A tyrosine on one strand of a ribonuclease P protein component from Mycoplasmatota offers a binder both an aromatic ring and a stretch of backbone. Nearby lie a second tyrosine, several isoleucines and a scattering of charges. This protein is our target, and our binder is a nanobody, numbered sequentially along its chain. Every structure and every effect on binding here is computed rather than measured.

The target: MQKQFRLKKNWDFQKVIDNKKYVANKYLIIYFLESNEFKIGITIPKKFENSVGRNYNKRQIKAILNQMDILGYKYHFVFIARKEFCQASFKEKEEAVAQLFEKFRIYAKKRII

The starting nanobody: EVQLAESGGGLVEPGGSLRLSCAASGRTFDIIGMGWGRQAPGKQRELVATIYDFLDDRYVDSVKGRFTISRDNAKNTVYLQMNSLKPEDTAVYYCNADYISGGGIGAESWGQGTQVTVSS

Computed backbone of the complex, before any changes:
Amino acid sequence: MQKQFRLKKNWDFQKVIDNKKYVANKYLIIYFLESNEFKIGITIPKKFENSVGRNYNKRQIKAILNQMDILGYKYHFVFIARKEFCQASFKEKEEAVAQLFEKFRIYAKKRII
Amino acid sequence: EVQLAESGGGLVEPGGSLRLSCAASGRTFDIIGMGWGRQAPGKQRELVATIYDFLDDRYVDSVKGRFTISRDNAKNTVYLQMNSLKPEDTAVYYCNADYISGGGIGAESWGQGTQVTVSS
């Protein structure tokens, strides 16, 4: 995930979360905010992982997102890992992220329609 | 889904303290964040303090250093400790929760509100 597509500051994360729009499954929560550009933030709660584990899980989410056709979405997204994500296989993580974007697409389509 | 019940409001002198409580019931295991908003007469509701599992606690600038949000997960209860109260803190205070509804769609609940009045 290129640096230009990353949310960098706590205030940027907070703005997306304050929009109060999100979808979730067993593994992840995604908050989202309409924007003129694509950006992402990733949070792994400290209660689930130490710093090594948090960096590992962030890299895995970035790797999964790099393989997806999502750069065209004009949204800021904040990804939040749940406990089950941190304990999941890479394949399960891939499936969880894909499922969440399907939920997001359904949500976005209802709003447009 | 999630019901919220506030308590602890009342009349207090300037410089005084109050502790608000908000008990959550219903599908409380799906709560991902809680907070407090307030609405003064003739003004829009504003978020005052929030507590999430994945972010630092947040406060609006006007209450920083005076108000403290905290959470008792065993009781599914959030608190707002309000110290050094000022007349401008007079408002109805509302509890707020973010939770996950059926189908994995995010949802928000607000309580009915509790009046806080700061006056001599």

That first tyrosine is the target's Tyr22. The nanobody's CDR3 runs alongside it, CDR1 leans on its ring, and CDR2 reaches the target helix carrying Gln14, Ile17 and Asp18. We compare each new design with the parent, the best one so far.

Is Ile32Val + Asp53Ala + Gly106Asp likely to make the nanobody stickier? No, likely less sticky. In the parent, CDR1's Ile32 rests against target Tyr22, Ile29 and Tyr31, CDR2's Asp53 pairs with target Lys47, and CDR3's Gly106 bonds to the backbone of target Tyr22. The mutant cannot be placed reliably, so we cannot see which contacts fail.

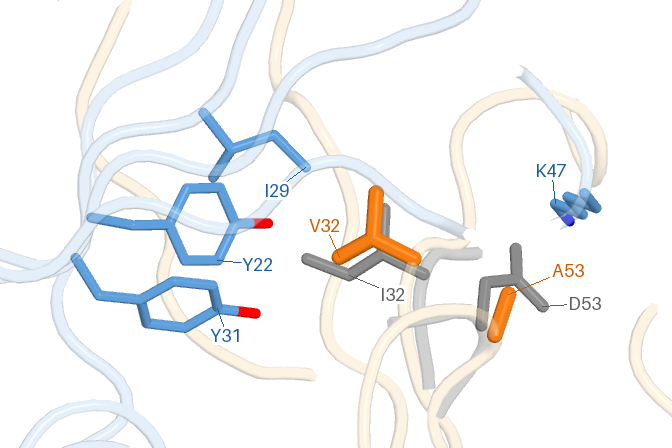
Ile32Val and Asp53Ala near target Tyr22, Ile29, Tyr31 and Lys47, with old side chains gray, new ones orange and target residues blue. The close-ups each come from a single predicted structure, whose polar contacts are dashed; the text goes by what most predictions agree on, which may be fewer bonds.

Is Arg58Lys + Asp98Gln + Ile100Thr an upgrade over the parent? Yes, a predicted upgrade, and it becomes the parent. CDR2's Lys58 still touches target Gln14. In CDR3, Gln98 keeps the hydrogen bond to target Tyr31, and Thr100 still meets target Ala24. Salt bridges to target Asp18 and Lys20 disappear, but Asp53 finds target Arg82, and Phe54 and Ile105 add packing, which may compensate.

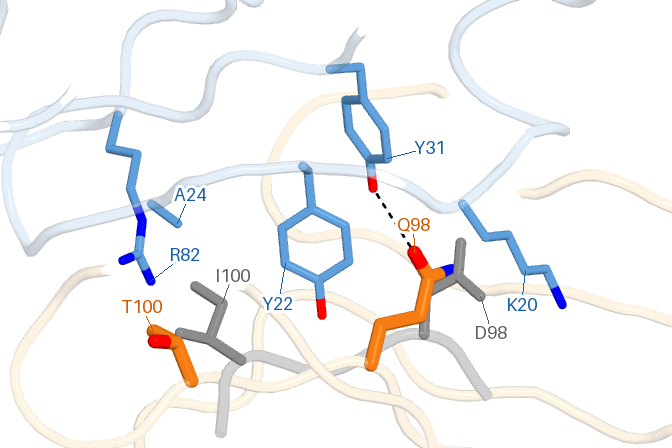
Asp98Gln and Ile100Thr with target Lys20, Tyr22, Ala24, Tyr31 and Arg82.

Suppose we introduce Leu55Gln + Asp57Pro + Ala107Glu: what happens to binding? It likely improves greatly, and we carry all three forward. Position 55 in CDR2 trades packing on target Ile17 for a hydrogen bond to target Gln14, while the nanobody's Tyr52 and Phe54 settle against Ile17. This may match polar and greasy partners better, though we cannot credit one mutation. Position 57 has no lasting contact before or after, and Glu107 preserves a backbone bond to target Tyr22.

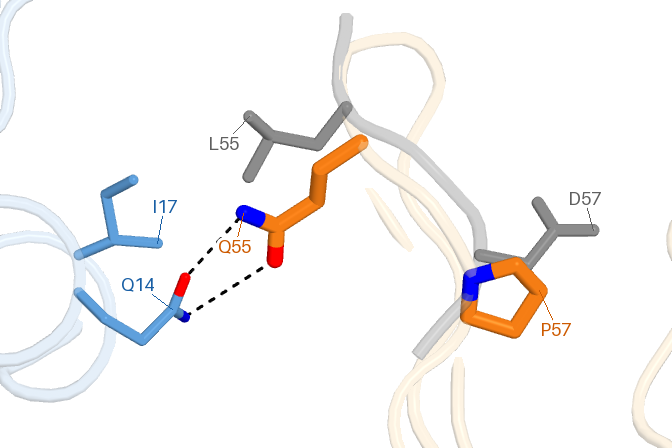
Leu55Gln and Asp57Pro with target Gln14 and Ile17.

How would you characterise the impact of Phe54Leu + Gln55Leu + Gly104Ile on the bound state? It is predicted to be badly destabilised. The parent's Phe54 lies against target Ile17, Ile29, Tyr31 and Ile80, a hydrophobic patch that leucine may cover less well. Leu55 cannot repeat glutamine's hydrogen bond, and isoleucine may crowd the spot where Gly104 meets the backbone of target Ala24. No dependable pose emerges to test these ideas.

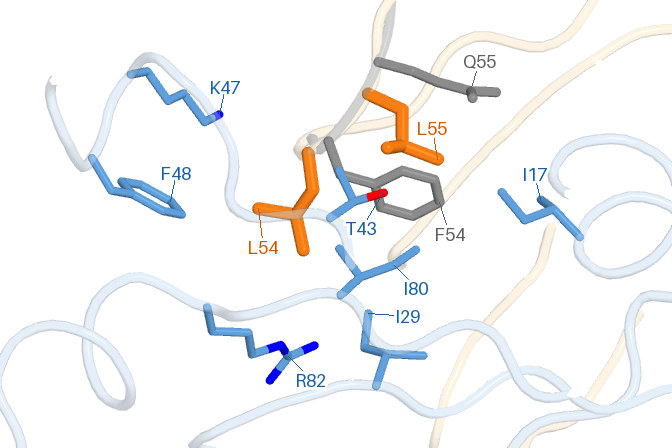
Phe54Leu and Gln55Leu amid target residues including Ile17, Ile29 and Ile80.

Would you keep Gly33Ala + Gly102Arg or drop it? Keep it; predicted binding improves, and this is our new parent. Neither CDR1's position 33 nor CDR3's position 102 touches the target steadily, before or after. Elsewhere, Tyr52 gains a hydrogen bond to target Gln14, and Asn96 one to target Lys20, while some contacts with target Tyr22 fade. Replacing flexible glycines may steady the loops, but that is an inference.

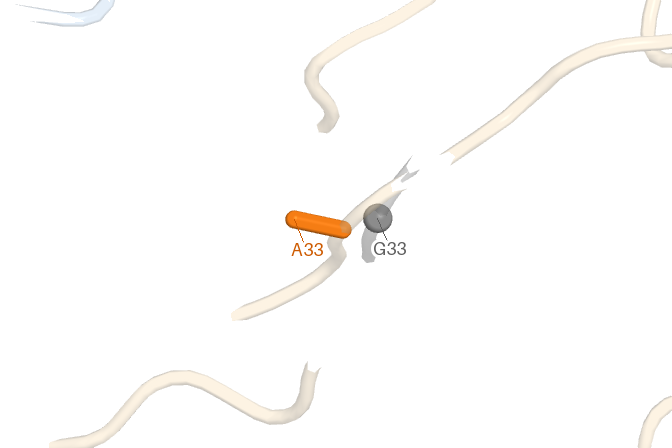
Gly33Ala, with no target residue close enough to be drawn.

Is Tyr52Phe + Thr100Asn + Ile105Asn likely to make the nanobody stickier? No, likely far less sticky. Phe52 still covers target Ile17 but lacks the hydroxyl that bonds to target Gln14. Asn100 trades threonine's hydrogen bonds with target Tyr22 for one to the backbone of target Ala24, and position 105 loses its faint contacts. The whole nanobody shifts, suggesting that the lost bonds help to position it.

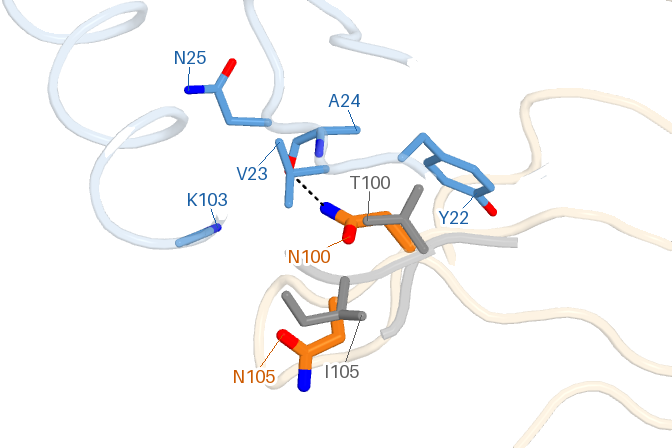
Thr100Asn and Ile105Asn beside target Tyr22, Val23, Ala24, Asn25 and Lys103.

Is Asp30Gly + Gln55Met + Gln98Gly an upgrade? No, the prediction is a steep downgrade. CDR1 loses Asp30's salt bridge to target Arg82, Met55 cannot keep the hydrogen bond to target Gln14, and Gly98 has no side chain to reach target Lys20 or Tyr31. Polar links vanish from all three loops, which plausibly explains the size of the fall.

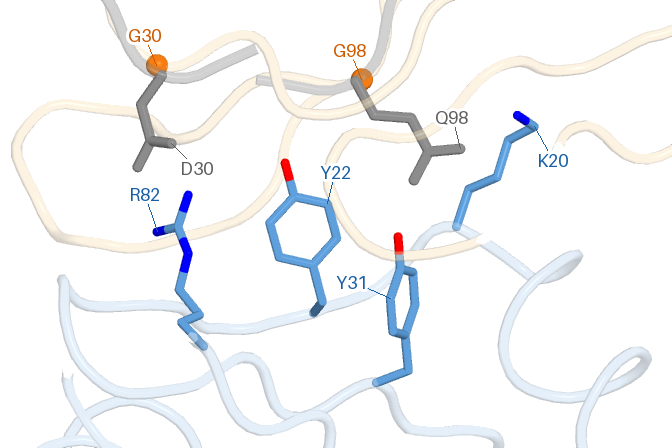
Gln98Gly and Asp30Gly with target Lys20, Tyr22, Tyr31 and Arg82.

Suppose we try Ile32Met + Tyr52Trp + Thr100Ser: what happens? Binding probably weakens sharply. Each mutation stays within a chemical family, yet each reshapes a residue that already meets the target: Ile32 at Tyr22, Ile29 and Tyr31, Tyr52 at Gln14 and Ile17, and Thr100 at Tyr22 and Ala24. The mutant's placement is too uncertain to tell us which matters.

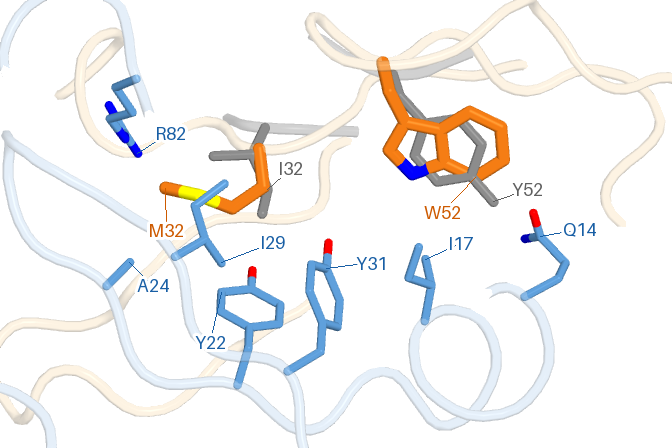
Ile32Met and Tyr52Trp near target Gln14, Ile17, Tyr22, Ile29 and Tyr31.

What does Gln55Met + Glu108Trp do to the bound state? The modelled complex is strongly destabilised. Met55 leans on target Ile17 instead of bonding to target Gln14. CDR3's Trp108 still touches target Lys20 but has no charge for glutamate's salt bridge, and Asn96 also lets go of that lysine. Greasy contact seems a poor substitute for these polar pairings.

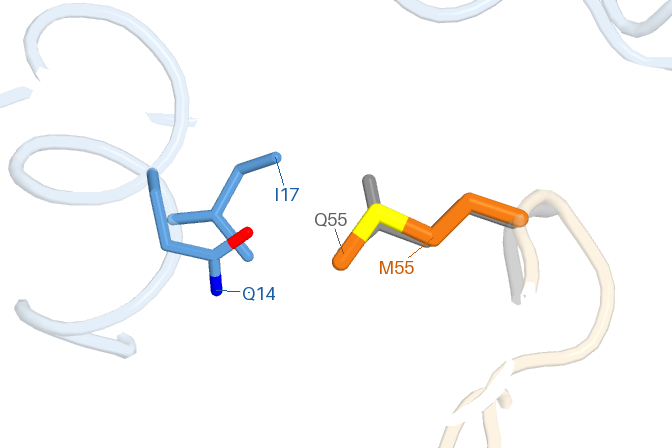
Gln55Met beside target Gln14 and Ile17.

Would you keep Gln55Arg + Lys58Arg + Gln98Asp? Drop it; predicted binding suffers. Arg55 only grazes the target, and Arg58 swaps a salt bridge with target Asp18 for a hydrogen bond to target Gln14. Asp98 pairs with target Lys20 but gives up target Tyr31. Tyr52 and Thr100 also lose hydrogen bonds, so the new pairings apparently fail to cover the cost.

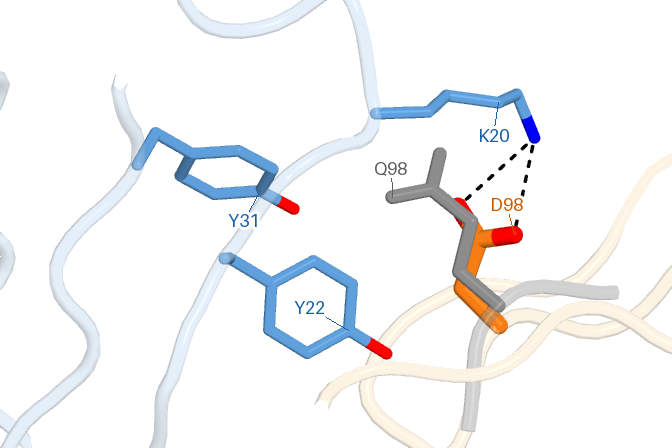
Gln98Asp with target Lys20, Tyr22 and Tyr31.

Is Tyr52Asp + Asn96Leu + Tyr99Phe likely to make the nanobody stickier? No, likely much less sticky. No trustworthy pose results, so we reason from the parent. Aspartate is much shorter than the tyrosine spanning target Gln14 and Ile17, and it could be repelled by target Asp18. Leu96 cannot hydrogen-bond to target Lys20, while position 99 meets target Tyr22 through backbone that phenylalanine retains.

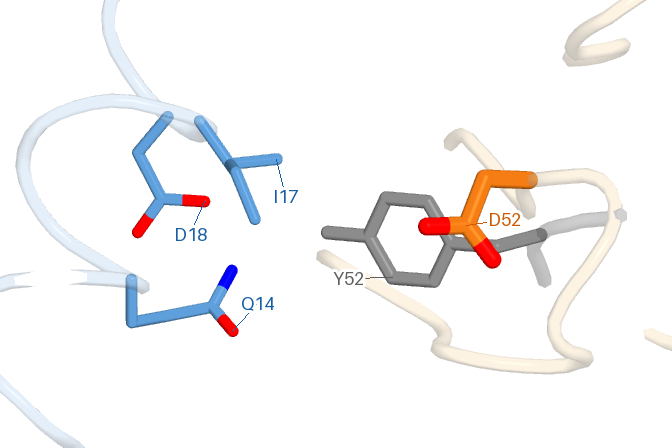
Tyr52Asp near target Gln14, Ile17 and Asp18.

Is Tyr99Asn + Gly103His an upgrade? No, a predicted downgrade. Both CDR3 positions keep their backbone hydrogen bonds, to target Tyr22 and Lys103 respectively, so their own contacts do not explain it. Neighbouring Thr100 loses its backbone bond to target Tyr22, hinting at a small change in loop shape.

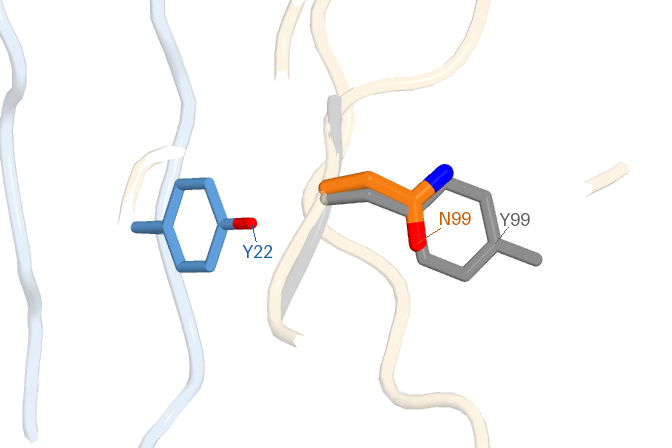
Tyr99Asn beside target Tyr22.

Suppose we introduce Asp30Val + Ile32Trp + Gly104Gln: how does binding respond? It probably weakens a great deal. Valine cannot form Asp30's salt bridge with target Arg82, and tryptophan may be too bulky where Ile32 meets the target's tyrosines. Glutamine adds a side chain where Gly104 approaches the backbone of target Ala24. Without a credible pose, these remain suspicions.

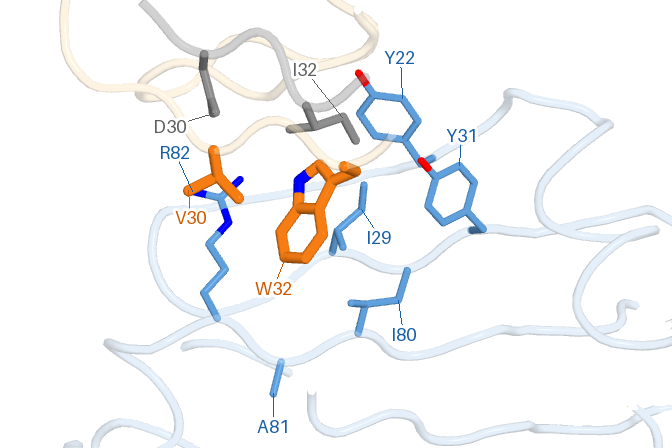
Ile32Trp and Asp30Val near target Tyr22, Ile29, Tyr31 and Arg82.

How would you describe the effect of Tyr52Asn + Lys58Tyr + Asn96Trp on the bound state? We expect it to be severely destabilised. The mutations remove the ring lying on target Ile17, the charge paired with target Asp18 and the small amide bonded to target Lys20. The model cannot settle on a pose, so the blame stays undivided.

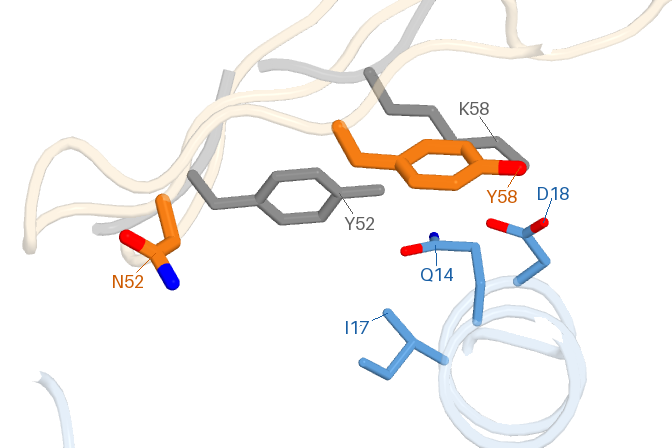
Lys58Tyr and Tyr52Asn near target Gln14, Ile17 and Asp18.

Would you keep Tyr52Glu + Gln98Arg + Gly104Leu? Drop it; predicted binding suffers heavily. Glu52 abandons target Gln14 and Ile17, and Arg98 keeps the bond to target Tyr31 but leaves Lys20. Leu104 exchanges the backbone pairing with target Ala24 for packing against target Ile106 and Lys110. The nanobody moves, and its new contacts seem not to repay the old ones.

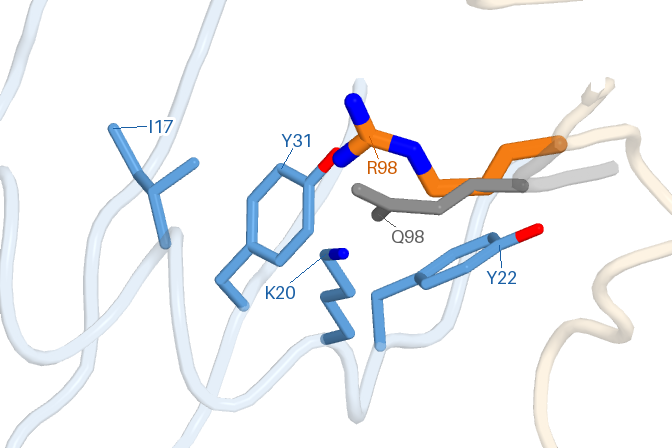
Gln98Arg with target Ile17, Lys20, Tyr22 and Tyr31.

Is Ile32Phe + Tyr52Arg + Glu108Asp likely to make the nanobody stickier? No, likely about unchanged, so the parent stays. Phe32 keeps target Tyr22 and Ile29, trading Tyr31 for Ala24. Arg52 loses the bond to target Gln14, but it still lies on Ile17 and gains a salt bridge to Asp18. Asp108 drops the salt bridge to target Lys20, and CDR3 exchanges several backbone bonds for packing. Gains and losses appear to cancel.

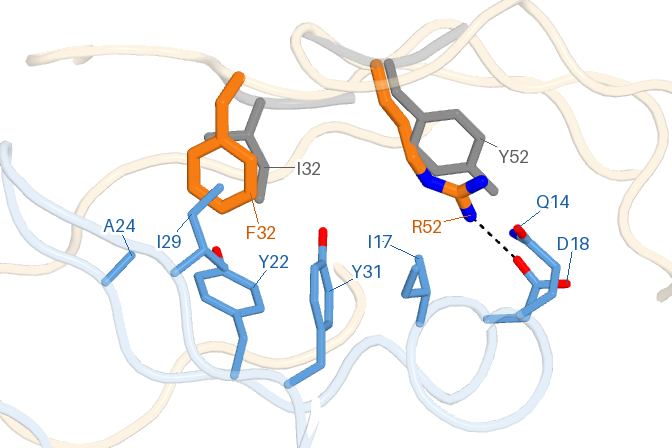
Ile32Phe and Tyr52Arg with target Gln14, Ile17, Asp18, Tyr22, Ala24, Ile29 and Tyr31.

Is Asp30Gln + Gln98Trp + Tyr99Met an upgrade? No, it is computed to be a downgrade. Neutral Gln30 releases target Arg82. Trp98 lies against target Lys20 and Tyr22 without bonding to Tyr31, while Met99 keeps its backbone bond. Tyr52 also leaves the target helix, and a new salt bridge from Asp53 to target Lys47 is apparently not enough to compensate.

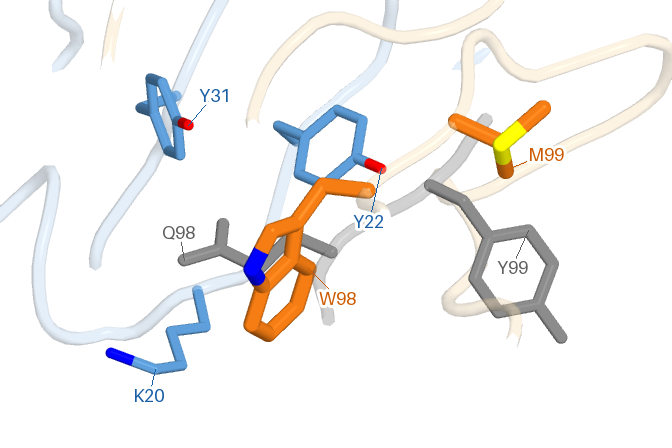
Gln98Trp and Tyr99Met with target Lys20, Tyr22 and Tyr31.

Suppose we make Gln98Asn + Ile105Glu: what happens to binding? It probably weakens. Asparagine carries glutamine's amide on a shorter arm, and it touches target Tyr22 while losing Lys20 and Tyr31, which suggests that reach matters. Glu105, like the isoleucine before it, only brushes the target, and Thr100 loses its backbone bond to target Tyr22.

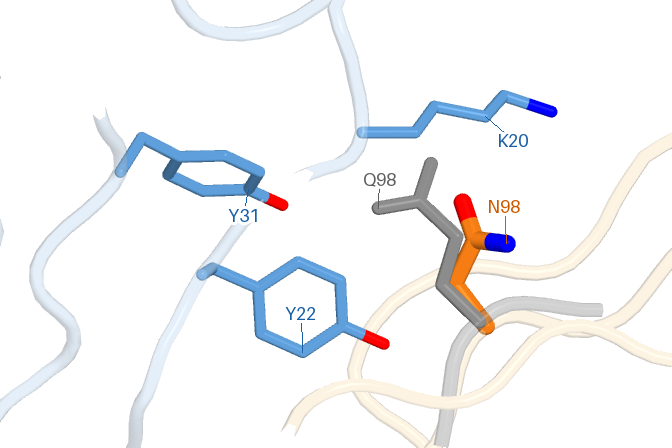
Gln98Asn with target Lys20, Tyr22 and Tyr31.

What is the impact of Asp30Leu + Ile32Lys + Phe54Trp on the bound state? The prediction has it greatly destabilised. Leu30 loses the salt bridge to target Arg82, and Lys32 gives up hydrophobic packing to put a positive charge near that same arginine, probably turning attraction into repulsion. Trp54 keeps target Ile17 and Ile80 but trades Ile29 and Tyr31 for Pro45.

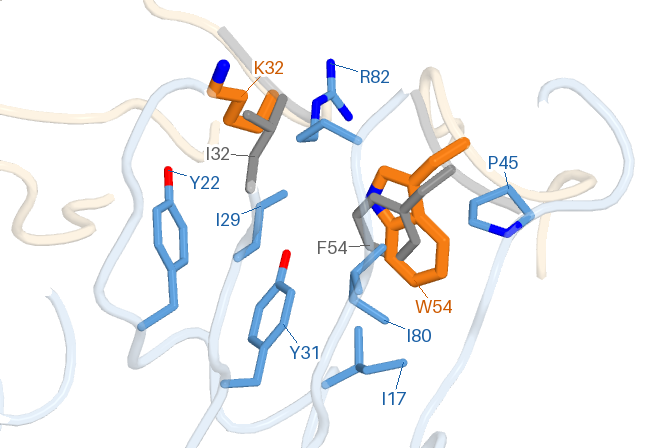
Phe54Trp and Ile32Lys among target Ile17, Tyr22, Ile29, Tyr31, Pro45, Ile80 and Arg82.

The best design is therefore the one carrying Gly33Ala + Leu55Gln + Asp57Pro + Arg58Lys + Asp98Gln + Ile100Thr + Gly102Arg + Ala107Glu. It is predicted to bind far better than the starting nanobody, and its interface is modelled with confidence.

Its sequence: EVQLAESGGGLVEPGGSLRLSCAASGRTFDIIAMGWGRQAPGKQRELVATIYDFQDPKYVDSVKGRFTISRDNAKNTVYLQMNSLKPEDTAVYYCNAQYTSRGGIGEESWGQGTQVTVSS

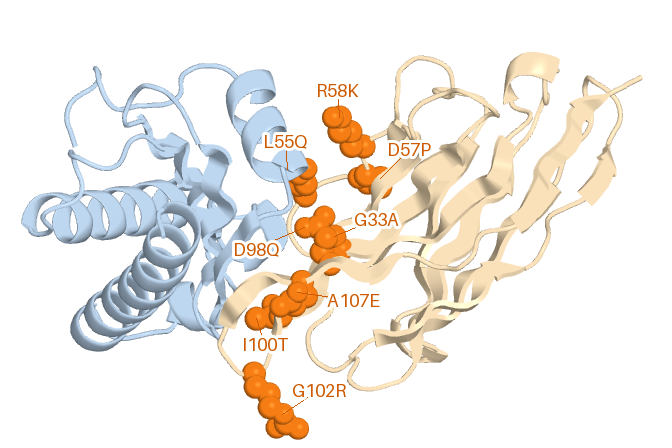
The final complex, with the target pale blue, the nanobody pale orange and side chains that differ from the start as orange spheres.

So what does this target want? Since mutations always come in groups, our answers for single positions are inferences. The predictions favor a hydrophobic centre, with the nanobody's Phe54 on target Ile17, Ile29, Tyr31 and Ile80, and Ile32, or perhaps phenylalanine, beside target Tyr22. They also favor a CDR3 lying along target Tyr22 and Ala24, with a small hydroxyl-bearing threonine at 100 and glycines at 104 and 106.

Around that centre, they favor matched polar partners: Asp30 for target Arg82, Gln55 for target Gln14, Lys58 for target Asp18, Gln98 for target Tyr31, and Asn96 and Glu108 for target Lys20. Position 52 seems to need a long side chain that covers target Ile17 and makes a polar contact, as tyrosine and arginine do. The predictions argue against acidic or short residues at 52, bulk at 104, a positive charge near target Arg82, and trading the polar contacts at 30, 55, 98 or 108 for greasy ones.